# Fitting a minibinder to a TetR family regulator

The starting design is an 89-residue helical minibinder that rests mainly two of its helices against a bacterial TetR family transcriptional regulator.

Target: MGVLADTARTRLQQAAVDLFGERGFDSTTAAEIAARAGVTERTFFRHFADKREVLFDGQAVLLEALLAAIDDIPPDAPPLGTLFRAFRSVCPLLDANRPFSEPRQAVISATPALQERELAKTAALAAALAQALRARGVPDDRAAFAAQIGMAVFAHVTVDWLEKSEPGLTDRLDRAEQDLKTLL

Starting binder: GREEEEELRERFRAAIREVQKLAEEGRRKEAFRLALEQAENAAEEGFPEDQINFFWRLANVLYYGLPEDVREAFAKYREYDRREERRRR

Binder helix 1 lies along the target's E64 to D72, while helix 3 reaches from the target's N-terminus to its F100. Every structure and binding outcome here is a computer prediction, not a measurement. Each variant is built on the current lead and compared with it. Swaps always name binder residues.

## Helix 1

Does I16→K loosen the binder's hold? Yes, the predicted hold is far weaker. I16 nestles against the target's E64, A65 and A68, whereas the lysine variant finds no reliable pose. A charge probably sits badly against those alanines, even with a glutamate nearby.

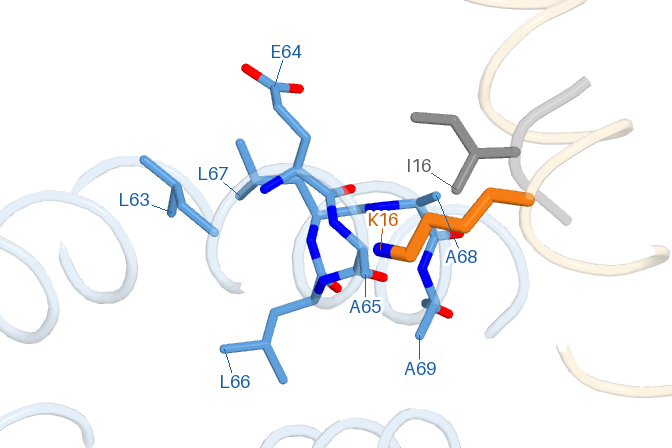
I16→K overlaid on the earlier pose near the target's E64, A65 and A68, with the old side chain gray, the new one orange and the target blue. Only one of the repeated predictions is pictured each time, with dashes for its possible hydrogen bonds; the text counts only contacts that most of the models share.

What is the effect of E24→M? Neutral: modelled binding is about the same. Methionine keeps the contact with the target's P92 and adds S89, but binder R17 loses its salt bridge to the target's D72, perhaps cancelling any benefit.

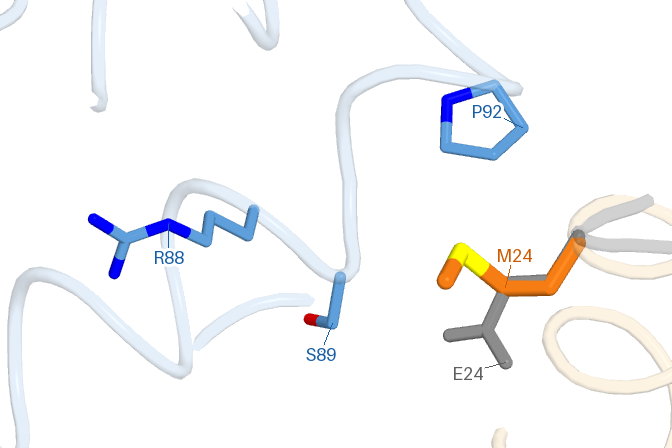
E24→M beside the target's S89 and P92.

## Helix 3 and its neighbours

Would the binder do better or worse after W56→Y? Better, by prediction, and this becomes the current lead. Tryptophan touches the target's V3 and D6. Tyrosine keeps only V3, while binder R57 now leans on the target's R9. The smaller ring may let the helix settle more comfortably.

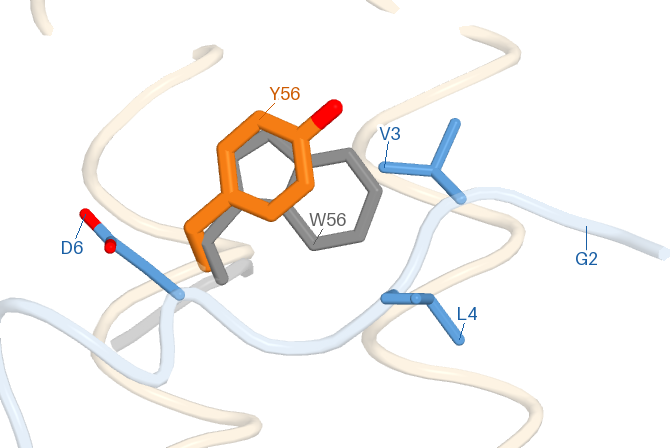
W56→Y near the target's V3 and D6.

Is F54→Y + R57→I + V61→A + Y64→R a gain or a loss? Seemingly a large loss in predicted binding. The pose shifts, and isoleucine cannot keep R57's salt bridge to the target's D57. Alanine no longer reaches the target's V61, and arginine gives up Y64's contacts with the target's T10, Q13 and P99. Any of these could contribute.

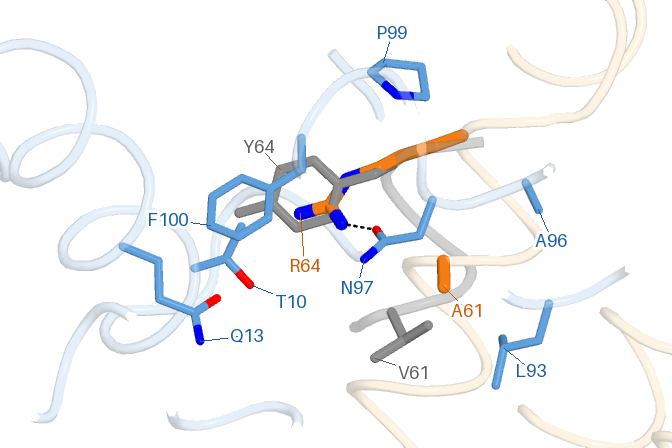
Y64→R and V61→A among the target's T10, Q13, N97 and F100.

What does Y56→F + L62→E + G65→A + R82→T do to affinity? It lowers the computed affinity sharply, and no dependable pose remains. Glutamate puts a charge where L62 met the target's L93, and alanine may crowd the backbone hydrogen bond from G65 to the target's A96. Both are plausible causes, but neither is tested alone.

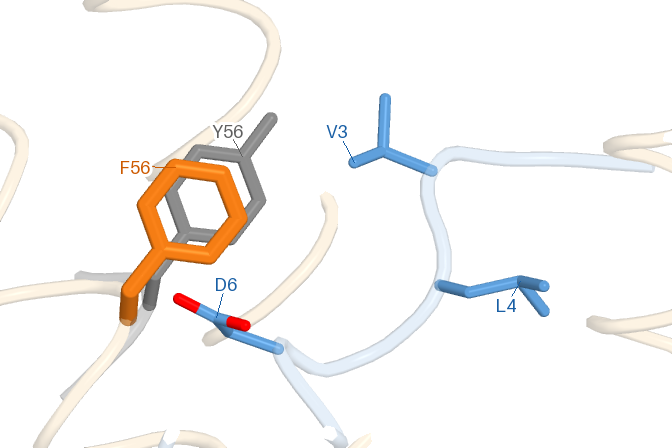
Y56→F overlaid on the earlier pose near the target's V3, L4 and D6.

Does R57→Q + R78→E weaken the grip? Yes, the modelled grip is reduced. The binder docks differently, with glutamine at the target's F45 and A49, away from the D57 that arginine paired with. Position 78 loses the target's T7. Removing two positive charges may make this acidic target less attractive.

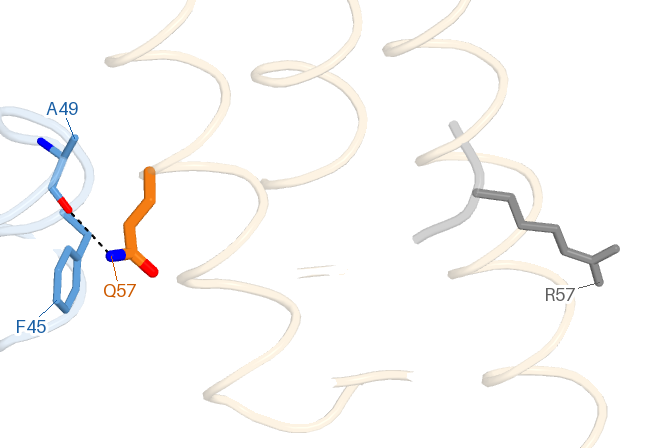
R57→Q by the target's F45 and A49, with the old binder laid onto the new pose.

## Around the edges of the interface

How does A23→N + L36→A affect binding? Unfavourably: predicted binding suffers badly. Polar asparagine only grazes the target's nonpolar P92, L93 and A96, and the shortened residue 36 keeps the target's V3 but loses A5. Helix 1 also sheds contacts with the target's A65, L67 and A68, suggesting a wider disturbance.

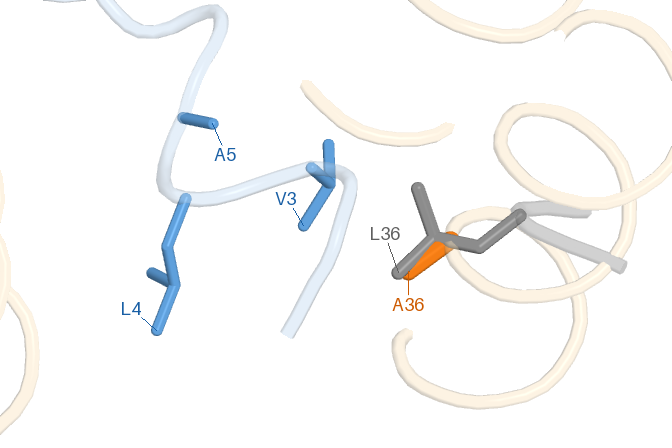
L36→A beside the target's V3, L4 and A5.

Is binding better or worse after Y64→F + F74→Y? Better, the model says, and both swaps join the current lead. Phenylalanine gives up hydrogen bonds to the target's T10 and Q13 but still lies against both, and against F100. Y74 makes a new contact with the target's T7. The ring at 64 seems to matter more than its hydroxyl, though either swap could explain the gain.

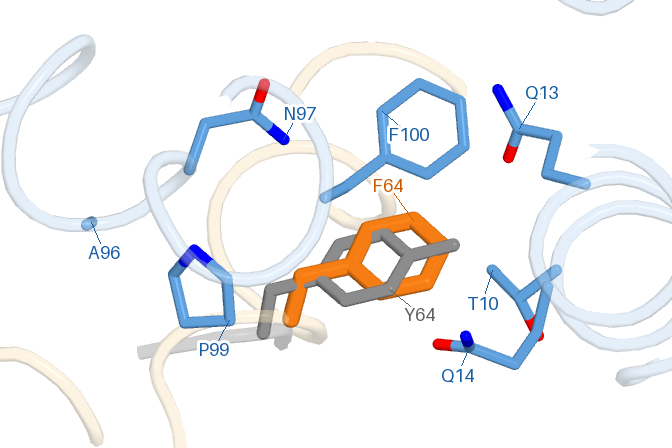
Y64→F among the target's T10, Q13 and F100.

Does L58→K + E79→Y come out as a gain or a loss? Apparently a heavy predicted loss, with no convincing pose. Lysine brings charge to a spot that touched the target's greasy L93, and tyrosine removes E79's salt bridge to the target's R11. Either could be responsible.

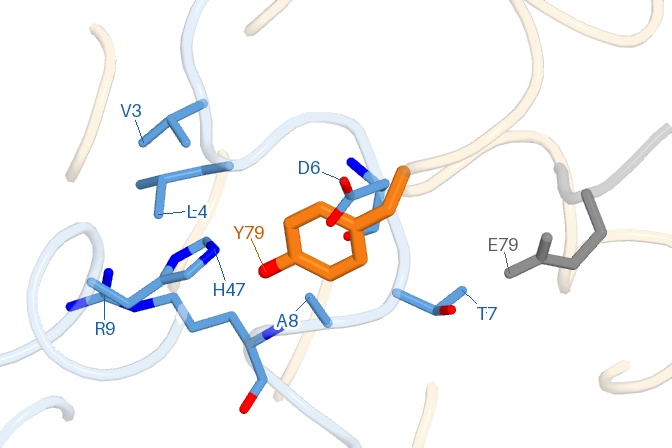
E79→Y overlaid on the earlier pose near the target's D6, T7 and A8.

## Across the central helices

Where does Q20→E + A23→V + F54→R + R57→P leave affinity? Far lower, as computed, and the binder has no settled placement. Charges replace Q20, which hydrogen-bonded to the backbone of the target's A65, and F54, which covered the target's V61 and E64. Proline may also kink helix 3, so there are several suspects.

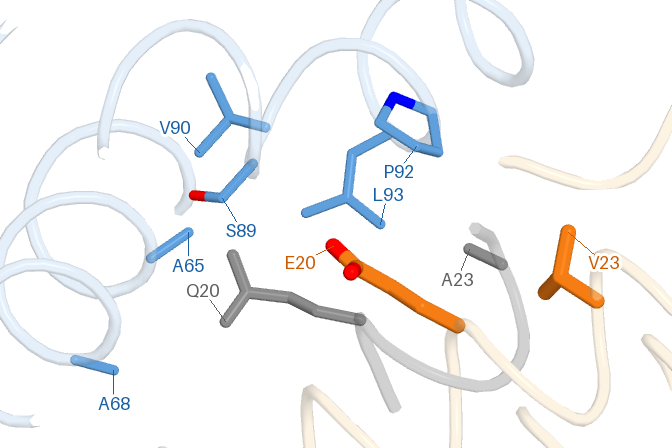
Q20→E and A23→V overlaid on the earlier pose near the target's A65, P92 and L93.

Does A43→E reduce the hold? Yes, it is predicted to weaken. Alanine has no lasting target contact, and glutamate merely brushes the target's M1 and G2. Binder R17 trades contact with the target's A68 for a salt bridge to D72. These small changes don't clearly explain the drop.

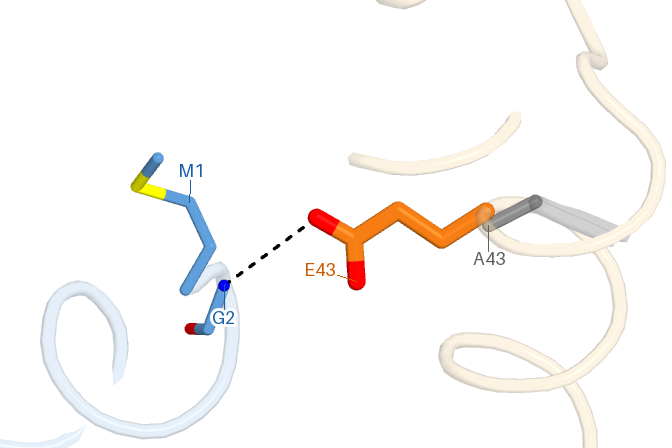
A43→E near the target's M1 and G2.

What effect does E10→R + Q20→L + A23→L + R78→G have? A favourable one: modelled binding improves, and all four swaps enter the current lead. In a shifted pose, L20 rests on the target's A65 without glutamine's hydrogen bond, and L23 presses against the target's P92 and L93, which alanine scarcely reached. G78 forms a backbone hydrogen bond with the target's L4, while R10 makes no steady contact. Fuller nonpolar packing is a likely help, but the credit can't be divided.

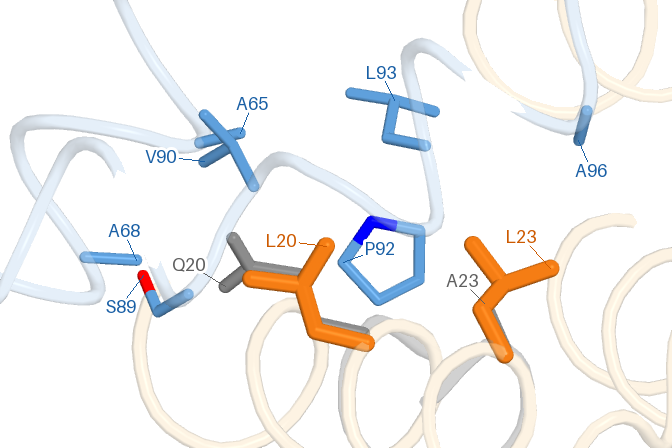
Q20→L and A23→L facing the target's A65, P92 and L93.

Would F54→W + R57→S + N60→D + D81→V bind better or worse? Neither: it should be similar, by prediction. Serine hydrogen-bonds to the target's R9 and D57, and aspartate forms a salt bridge with that R9. Meanwhile the pose moves, tryptophan hardly meets the target's V61, and helix 1 loses some packing. Gains and losses may balance.

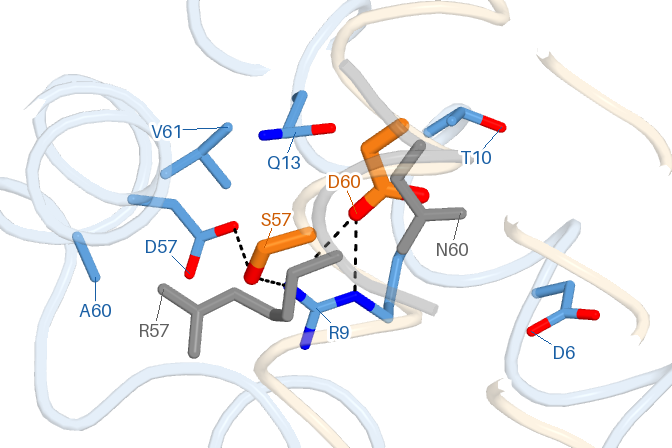
N60→D and R57→S near the target's R9, T10 and D57.

Is F54→Y + F64→Y a gain or a loss? Seemingly a wash in the model. Y54 adds hydrogen bonds to the target's backbone at V61 and A65, and Y64 restores those to the target's T10 and Q13. The new bonds may only repay the cost of pulling hydroxyls out of water.

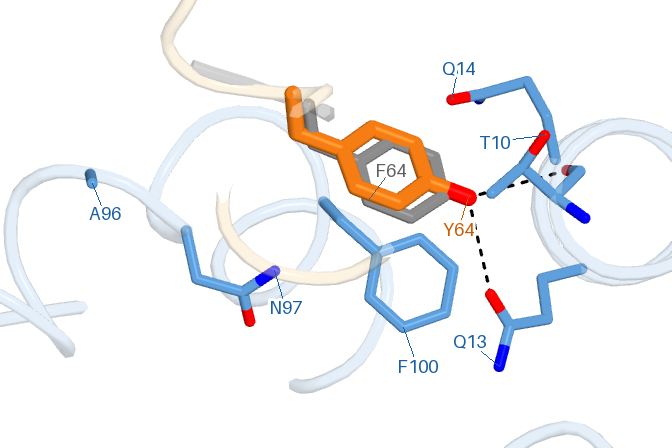
F64→Y beside the target's T10, Q13 and F100.

What happens to affinity with R13→F + I16→L + R17→N + R82→Y? The predicted affinity falls steeply. Phenylalanine preserves R13's packing, but the salt bridges from R13 and R17 to the target's D71 and D72 vanish. Leucine misses the target's A65, and position 82 lets go of the target's L4. The lost charge pairs are a likely cause, though not an isolated one.

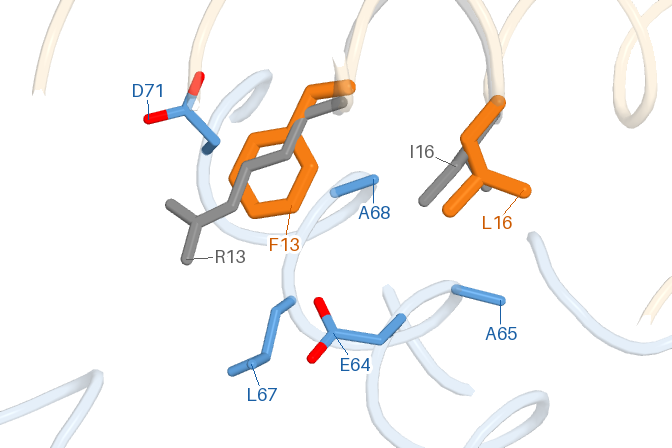
R13→F and I16→L against the target's E64, A65, A68 and D71.

## What this target wants

The best design carries E10→R + Q20→L + A23→L + W56→Y + Y64→F + F74→Y + R78→G and is predicted to bind far better than the start.

Its sequence: GREEEEELRRRFRAAIREVLKLLEEGRRKEAFRLALEQAENAAEEGFPEDQINFFYRLANVLYFGLPEDVREAYAKYGEYDRREERRRR

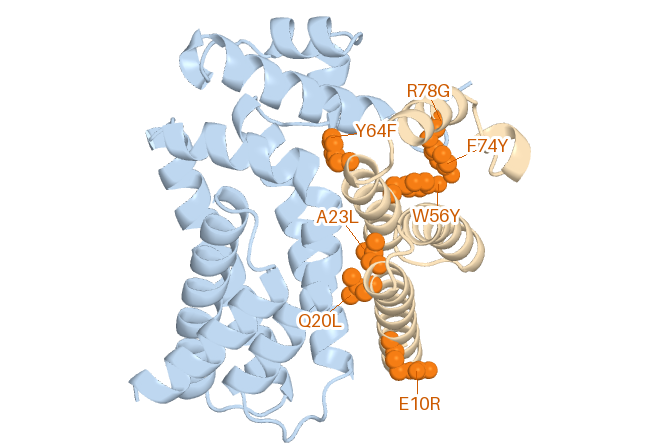
The final complex, with the target pale blue, the binder pale orange and side chains that differ from the start as orange spheres.

On helix 1, the predictions favor arginines at 13 and 17 facing the target's D71 and D72, and isoleucine at 16 against its alanines. Leucines at 20 and 23 suit the target's A65, P92 and L93.

On helix 3, they favor phenylalanine or tyrosine at 54 and 64, tyrosine over tryptophan at 56, and nonpolar residues at 58, 61 and 62. Glycine at 65 keeps a backbone bond to the target's A96. Position 57 works as arginine, or as serine in a variant that also has D60, and both reach the target's D57.

The clearest things to avoid are lysine at 16 and glutamate at 43. Combined swaps also caution against charging the other nonpolar contacts, stripping helix 1 of its arginines, or putting proline in helix 3.